Designing a minibinder against a Bacillales group-specific protein

A lone tryptophan sits in a loop of the target, a group-specific protein from Bacillales, at a site otherwise made largely of aliphatic and charged helical residues. The starting binder was a minibinder of 63 residues that met this site with two helices. Nothing was measured experimentally, and all structures and binding outcomes described here were computed.

Target sequence, possibly one domain of the protein: MYDPTIFENLKVAIENTVYDLDNIDQLIEVSGRKDLMDMAVMSRMLELSFHLKNQTQVEATIHLDAAIEDLAAEILEEEDQQIGCVLRVSFQLMVKDPDIKCMMINELLKDIWQPELAISQKVACHYPCEEGQAYENTVTILFPRKINEDQMEQLPEFIEHILISLERLNDLD

Starting binder: HMTKKEKGEERMKKLREYLYKIGKEYGIDPKSMEGKKLTVILKMIQEAKYRVKKLEEEKNEKN

Computed backbone of the complex, before any changes:
Amino acid sequence: MYDPTIFENLKVAIENTVYDLDNIDQLIEVSGRKDLMDMAVMSRMLELSFHLKNQTQVEATIHLDAAIEDLAAEILEEEDQQIGCVLRVSFQLMVKDPDIKCMMINELLKDIWQPELAISQKVACHYPCEEGQAYENTVTILFPRKINEDQMEQLPEFIEHILISLERLNDLD
Amino acid sequence: HMTKKEKGEERMKKLREYLYKIGKEYGIDPKSMEGKKLTVILKMIQEAKYRVKKLEEEKNEKN
């Protein structure tokens, strides 16, 4: 009997590590969790949001996604190393001078994360965008390959990089 | 020249050294952070930042 478990095993590993950092280490505060199945496209999604305890200027979110084609390939027991979940991490923060701050953020994260990871930033304001207004910046780091249970042992180090990113981003001012 | 593993270890060493520098700015002896897990070092920095914040608040209240 088949049971497609890659998403569930990764979700449990991520949640266990993050909730221990909150409940046991008291280093972070979990601020949001979404665990969804989209029945229209038959996909699964986990979003887990947190920040460093008492430092709410920067919010991190771990995104784990499984699409129907990967879930189906798992059920059919296809042996393809491309079967897995898409992993992303995003950071949400306000920036007043995005031309300067976004460049600093990009360089900072390149020092922390492996160079092959794609970093993008989406900057937004509420119209009208007045001089001196803070902009909402969403920074996304995308892993270029799908992950599966073979990367399970690497999740604690992945989360440590998020923690260091939070520390450095909170110190940006 | 350097392998992927060696580059990863060098990056982690630089990240640790960055944390030691930040901790020193908040009054933490760098030797007390050596050999600790990253989460422990981050917690030490977090507590030191809180201590400095409280001292600054007390100074401002007296003025």

On the binder's first helix, Arg11 lay against that tryptophan, Trp113, while Leu15 touched target Ile112 and Ile164, and Tyr18 rested on target Arg168. On its second helix, Leu38 met target Glu160 and Ile164; Thr39, Leu42, Lys43 and Gln46 gathered around target Leu27; and Lys49 formed salt bridges with target Glu167 and Asp171. This binder served as the initial working design, meaning the best so far, on which substitutions were made and against which they were judged.

The predicted verdict on T39L was a greatly impaired binder. Binder Thr39 had nestled against target Leu21 and Leu27, but with leucine there the complex could not be modelled reliably. A more hydrophobic side chain would ordinarily suit such neighbours, so the contacts did not explain the loss.

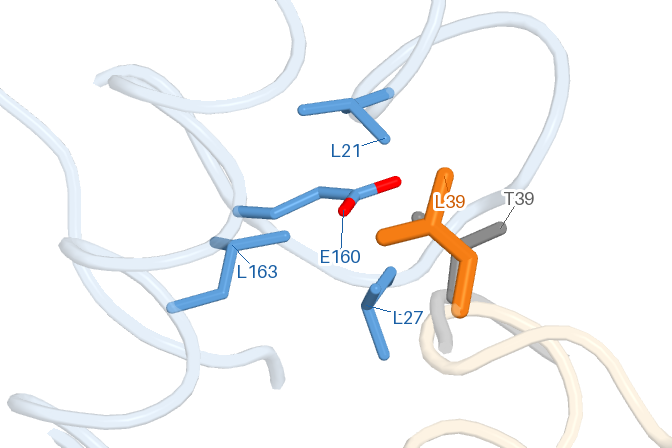
T39L beside target Leu21, Leu27, Glu160 and Leu163, with the old side chain gray, the new one orange and target residues blue. Dashes in these pictures mark polar contacts in a single prediction; the description keeps to bonds found in a majority of the models.

Together, Y18E and Q46E were predicted to make binding far worse. Binder Tyr18 had leaned on target Arg168, and Gln46 had hydrogen-bonded to the backbone of target Leu27. No dependable binding arrangement remained. Added negative charge may have been unwelcome at this acidic site, though neither substitution could be blamed individually.

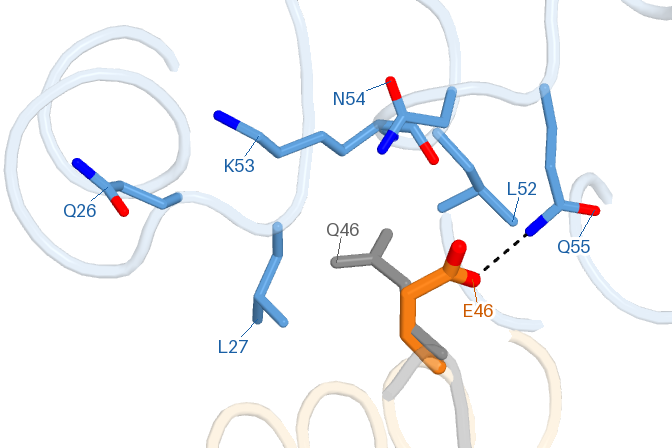
Q46E with target Gln26, Leu27 and Leu52 through Gln55.

With M12Y and L38Y, computed binding moved sharply downward. Binder Met12 had only grazed target Glu157, Glu160 and His161, whereas Leu38 had packed against target Glu160 and Ile164. The variant found no convincing placement, perhaps because the aromatic rings were too bulky for this shared patch.

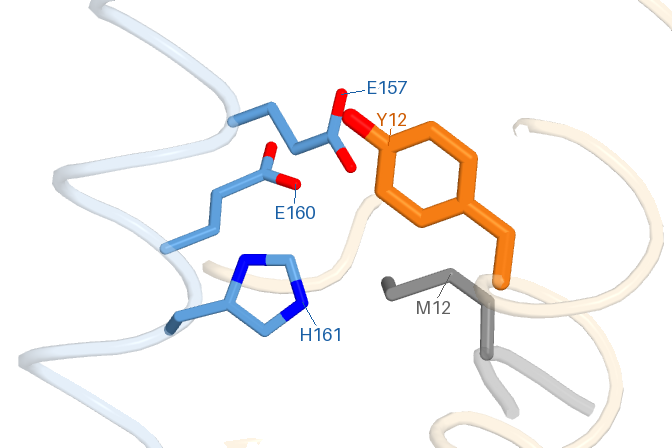
M12Y near target Glu157, Glu160 and His161.

The design carrying R11H and K43H was expected to be much less able to bind. Binder Arg11 had reached target Trp113, and Lys43 had lain along target Leu27 while hydrogen-bonding to the Gln26 backbone. Histidine is shorter than either and mostly uncharged, so lost reach or charge might explain why no clear complex emerged.

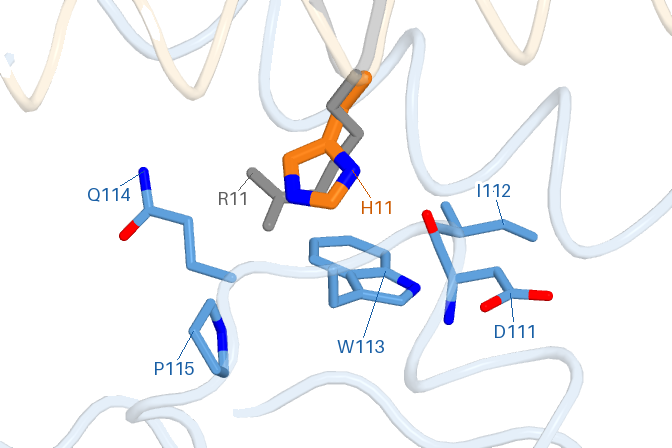
R11H laid onto the earlier design's pose, with target Asp111 through Pro115.

Compared with the working design, the binder carrying K43Y and K62R showed a large loss of predicted affinity. Its position on the target became uncertain. Binder Lys62 had made no lasting contact, which cast more suspicion on replacing Lys43 and its bond to the target Gln26 backbone, although the substitutions were not separated.

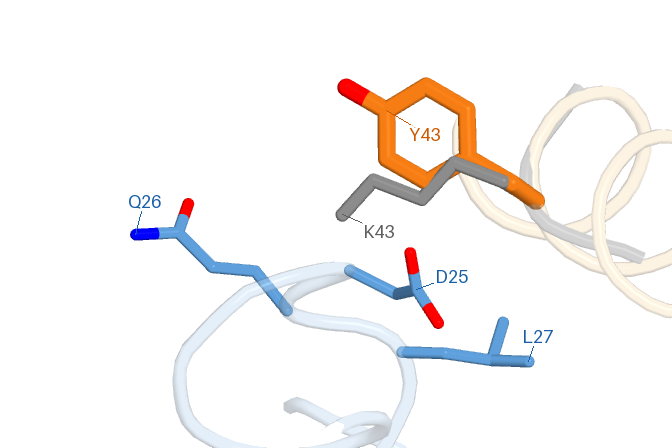
K43Y alongside target Asp25, Gln26 and Leu27.

The computed effect of L38N was favorable for binding. Where leucine had packed against target Glu160 and Ile164, the asparagine amide offered a hydrogen bond to Glu160. The binder's first helix also gained contacts, Leu15 with target His161, and Tyr18 and Leu19 with target Ile164, so the benefit may have been partly indirect. L38N entered the working design.

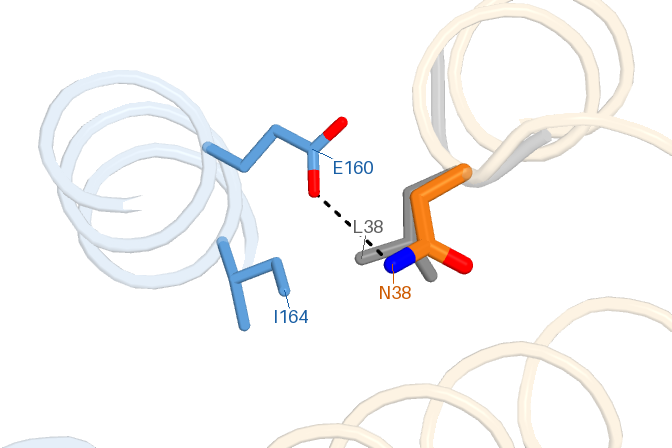
L38N next to target Glu160 and Ile164.

For E58N, the predicted verdict was an impaired binder. Neither glutamate nor asparagine at this position, late in the binder's second helix, kept in touch with the target, so the contacts offered no explanation. Asparagine's poorer helix-forming tendency was one possible cause.

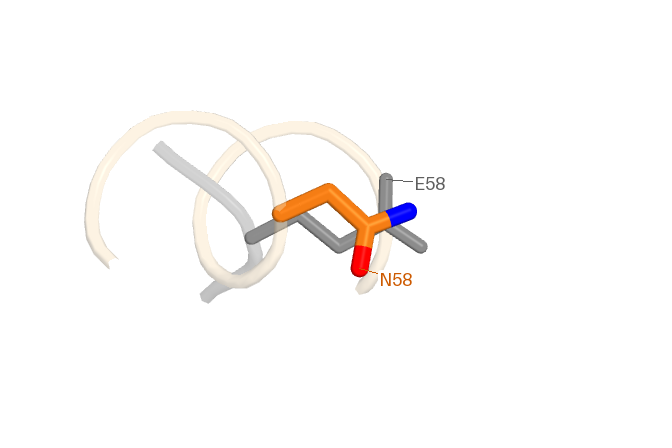
E58N with the old binder laid onto the new pose and no target residue close enough to draw.

Combining R11L and T39M made modelled binding far worse. In the working design, binder Arg11 had rested on target Gln114 and Thr39 on target Leu27, and the variant could not be placed with any assurance. The result echoed T39L, but removing arginine from beside a polar loop could also have contributed.

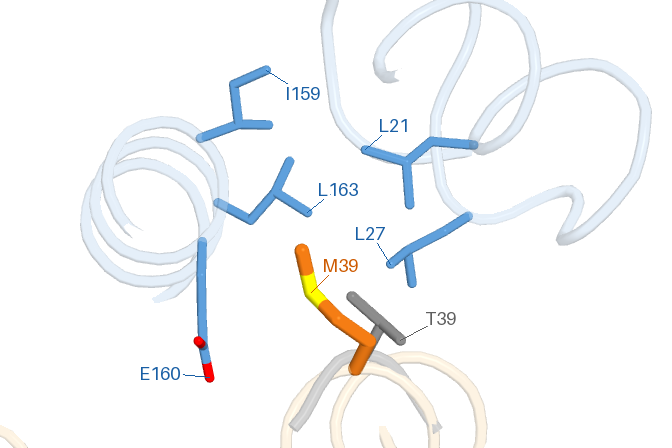
T39M among target Leu21, Leu27, Ile159, Glu160 and Leu163.

G8Y with T39Y sent predicted binding downward. Binder Gly8 had scarcely reached target Glu157, whereas Tyr8 packed against it and hydrogen-bonded to it. Binder Tyr39 lay on target Asp25 in place of Leu27. Elsewhere, binder Met12 gained target His161 and Tyr18 lost target Ile164. The new contacts may not have repaid the lost hydrophobic packing.

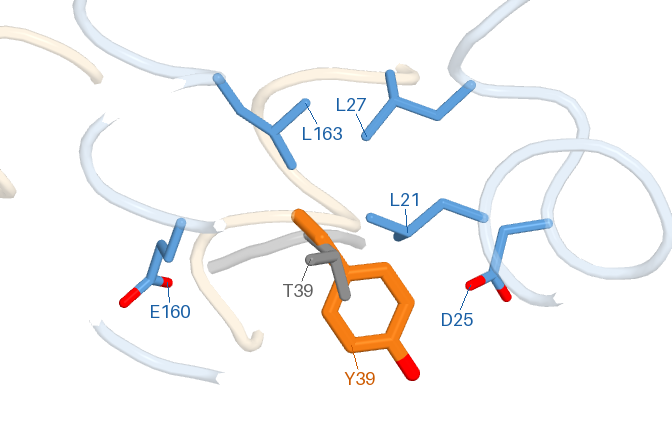
T39Y with target Leu21, Asp25, Leu27, Glu160 and Leu163.

I28V was expected to leave the binder less able to bind. Neither side chain at this binder loop position engaged the target consistently, leaving the result unexplained by the interface. Removing a methylene group might have loosened the binder's own packing.

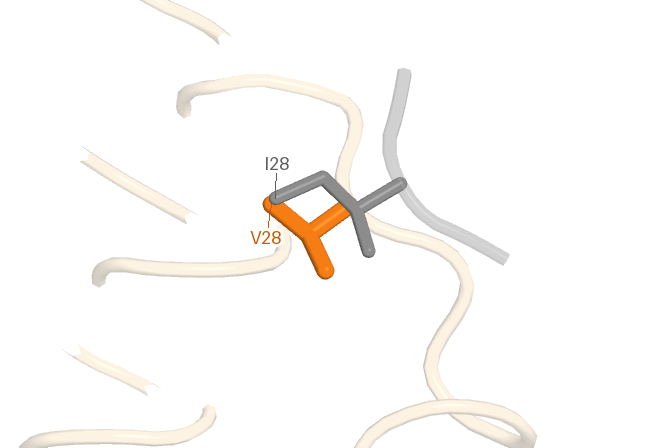
I28V, with no target residue near enough to be shown.

Relative to the working design, K14E with Q46E brought a steep loss of computed affinity. No trustworthy complex was obtained. Binder Lys14 had lacked a regular partner on the target, while Gln46 had bonded to the target Leu27 backbone. Q46E again came under suspicion, but it had again been accompanied by another shift toward negative charge.

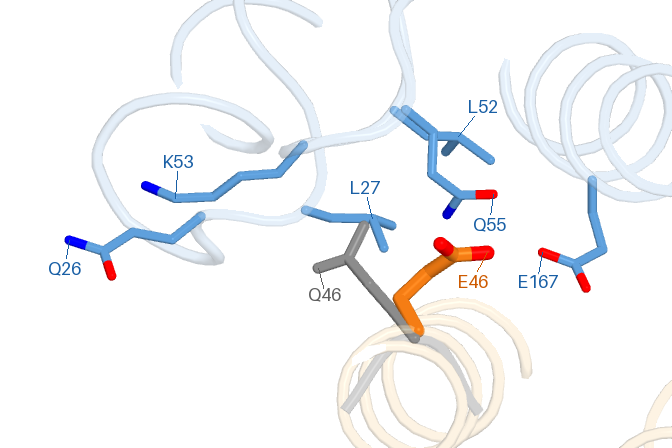
Q46E laid onto the earlier design's pose, near target Gln26, Leu27, Lys53 and Glu167.

The joint effect of M12E and K49I was predicted to be strongly unfavorable. Binder Met12 had touched target Glu157, where a glutamate would face a like charge, and isoleucine could not reproduce the salt bridges from binder Lys49 to target Glu167 and Asp171. Either change could account for the absence of a well-defined complex.

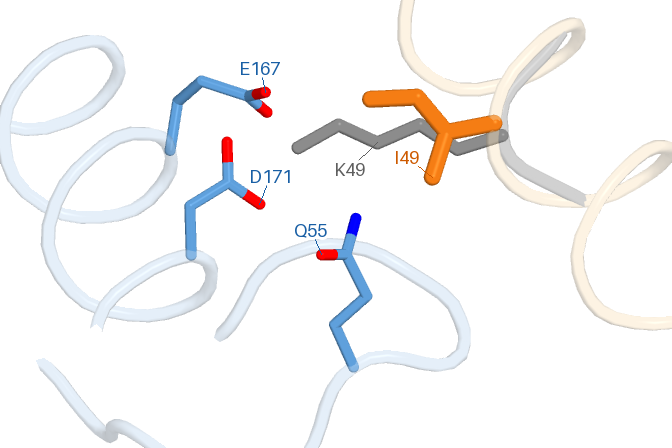
K49I laid onto the earlier design's pose, with target Gln55, Glu167 and Asp171.

The computed verdict on L15Q with Y20R was a greatly improved binder. Binder Leu15 had packed against target His161 and Ile164. Gln15 lay against target Ile112 and Ile164 while hydrogen-bonding to Arg168 and the Asp111 backbone. Glutamine can pack with its stem and both donate and accept hydrogen bonds at its tip, which plausibly suited this mixed surface.

Binder Met12 also moved from target Glu157 to His161, Gln46 gained a bond to the target Lys53 backbone, and Tyr18 and Leu19 let go of target Ile164. Binder position 20 made no persistent contact before or after, yet its new positive charge could have helped. Both substitutions were carried forward.

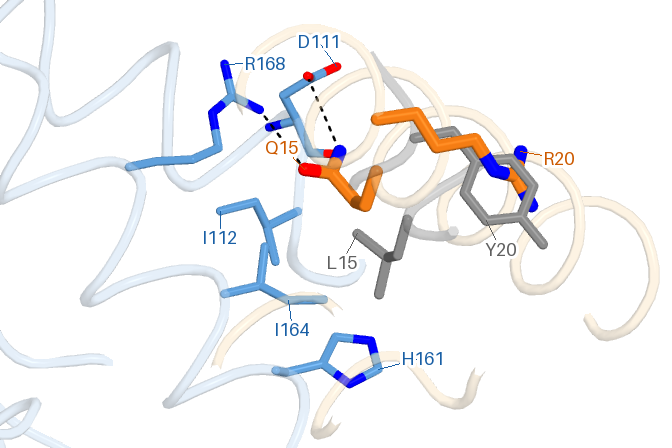
L15Q and Y20R, with target Asp111, Ile112, His161, Ile164 and Arg168.

L42Y and I45K together were predicted to make the binder hold the target far less well. Binder Leu42 had fitted among target Leu27, Leu163 and Glu167, while Ile45 had only brushed Glu167. The variant had no settled position. Tyrosine may have been too large or polar for the leucine's niche, although the lysine could have shared responsibility.

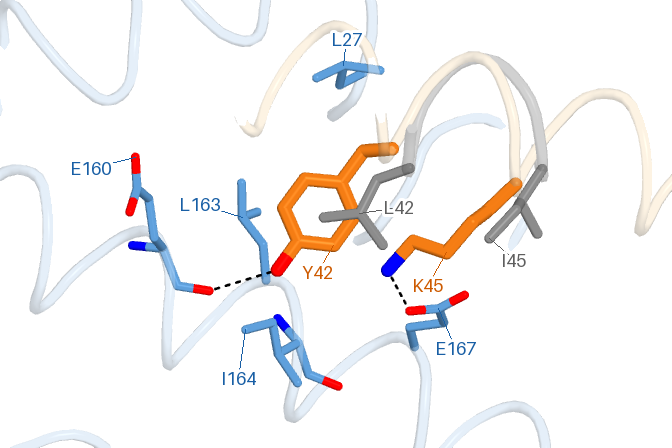
L42Y and I45K near target Leu27, Glu160, Leu163, Ile164 and Glu167.

With I22K and N38L, predicted binding moved upward. Binder Ile22 had hardly met target Glu167 and Asp171, but the longer Lys22 lay against Asp171 and formed a salt bridge with it. Restoring binder Leu38 traded the hydrogen bond to target Glu160 for renewed packing on Ile164, while staying against Glu160. Binder Lys4 also paired with target Glu116, and Thr39 regained target Leu21. Since asparagine had earlier outperformed leucine, Lys22 seemed the likelier source of the gain, though it was not tested alone. Both substitutions joined the working design.

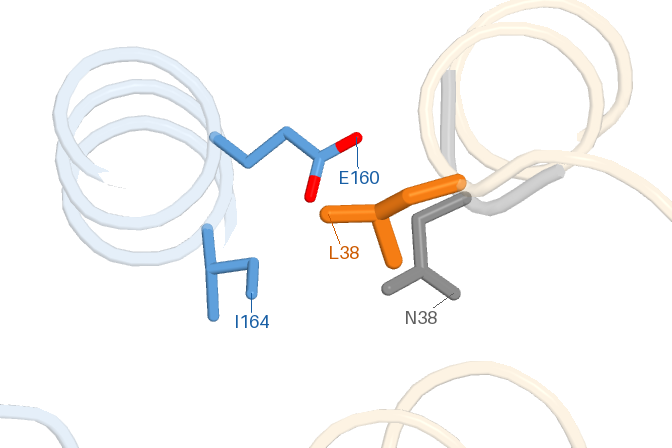
N38L beside target Glu160 and Ile164.

The L42Q and K49G design was expected to be far less able to bind. It put a polar amide where binder Leu42 had met target Leu27 and Leu163, and removed the Lys49 salt bridges to target Glu167 and Asp171. No credible complex resulted. Either loss, or glycine's tendency to weaken helices, might have been responsible.

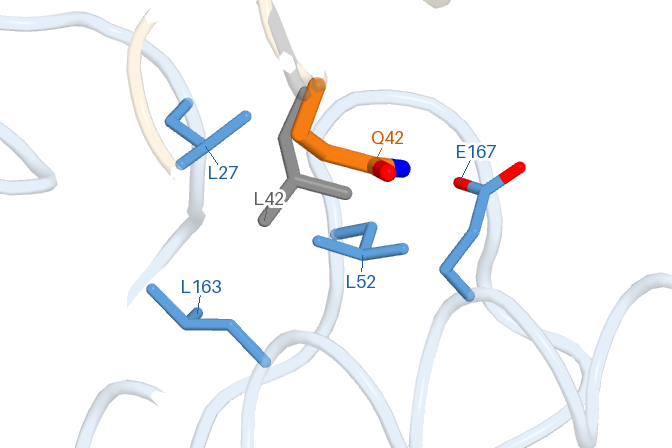
L42Q laid onto the earlier design's pose, among target Leu27, Leu52, Leu163 and Glu167.

Against the working design, Q46M showed essentially no change in predicted affinity. Methionine kept the glutamine's packing against target Leu27 and Lys53 without its hydrogen bond to the Leu27 backbone. Binder Lys43 switched its backbone partner from target Gln26 to Asp25, and Lys4 lost its bridge to target Glu116. Packing apparently sufficed at position 46, but the substitution was not kept.

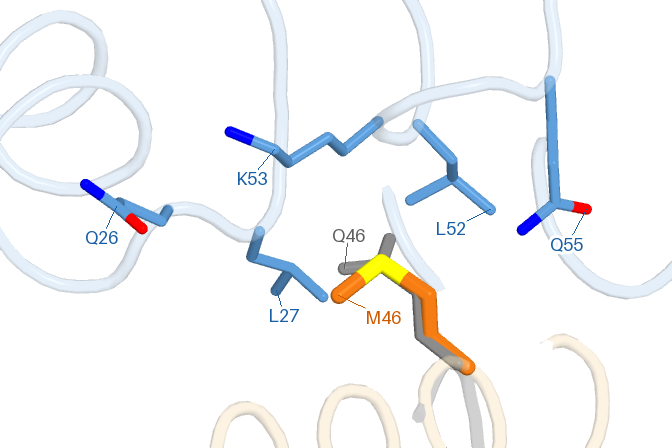
Q46M with target Gln26, Leu27, Leu52, Lys53 and Gln55.

The modelled effect of Q15N with Y18W was roughly neutral. Binder Asn15 still touched target Ile112 and Ile164, but bonded to the Ile112 backbone in place of Asp111 and Arg168. Binder Trp18 spread across target Glu167, Arg168 and Asp171, giving up the tyrosine's hydrogen bond to Asp171. Binder Arg11 gained packing on target Ile112 and bonds to the Asp111 and Trp113 backbones, while binder Lys4, Thr39 and Lys43 lost some contact. Gains and losses seemed to cancel, and the working design stood.

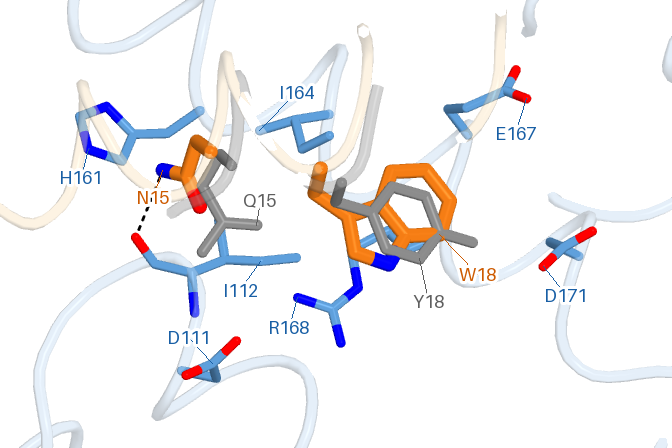
Q15N and Y18W with target Asp111, Ile112, Ile164, Glu167, Arg168 and Asp171.

For R11V with L38E, the predicted verdict was a severely impaired binder. Binder Arg11 had stretched along target Trp113 and Gln114, and Leu38 had covered target Glu160 and Ile164. No reliable arrangement survived. Valine may have been too short to reach the loop, and glutamate may have been repelled by Glu160.

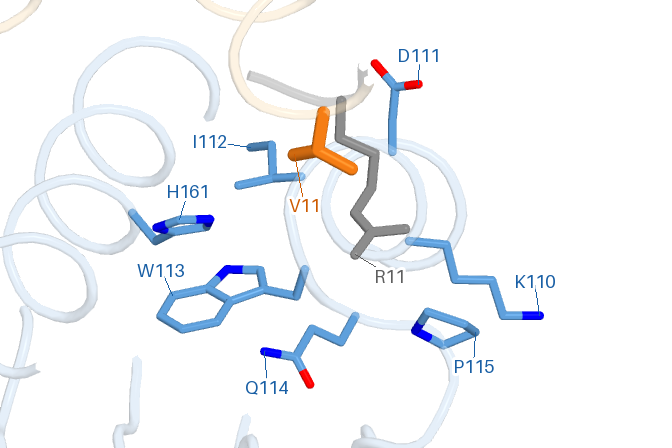
R11V laid onto the earlier design's pose, with target Lys110 through Pro115 and His161.

The best design overall carried L15Q, Y20R and I22K, with position 38 back at leucine. It was predicted to bind far better than the starting binder, and its interface was modelled with confidence.

Final binder: HMTKKEKGEERMKKQREYLRKKGKEYGIDPKSMEGKKLTVILKMIQEAKYRVKKLEEEKNEKN

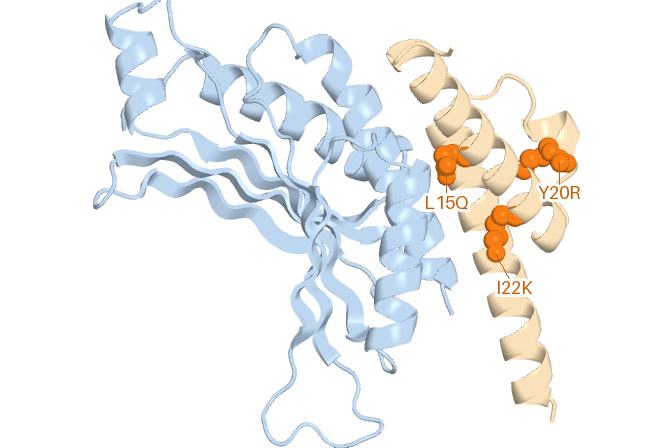
The whole final complex, with the target pale blue, the binder pale orange and the L15Q, Y20R and I22K side chains as orange spheres.

The predictions favored a binder that covered target Leu27 and Ile164 and met the surrounding surface with hydrogen bonds and positive charge. On the binder's first helix, that meant a long arginine at 11 against the target's Trp113 loop, methionine at 12, an amide at 15 able to pack and bond to backbone, an aromatic ring at 18 over target Arg168, and lysine at 22 beside target Asp171. On the second, it meant leucine or asparagine at 38, threonine at 39, leucine at 42, glutamine or methionine at 46, and lysines at 43 and 49, the latter facing target Glu167 and Asp171.

The predictions argued against leucine at binder position 39, and against assuming that residues away from the interface, such as Ile28 and Glu58, were free to change. On the weaker evidence of paired substitutions, they also disfavored new glutamates facing the target, tyrosine at 38, other large residues at 39, polar or aromatic replacements for Leu42, and giving up the basic side chains at 11, 43 and 49.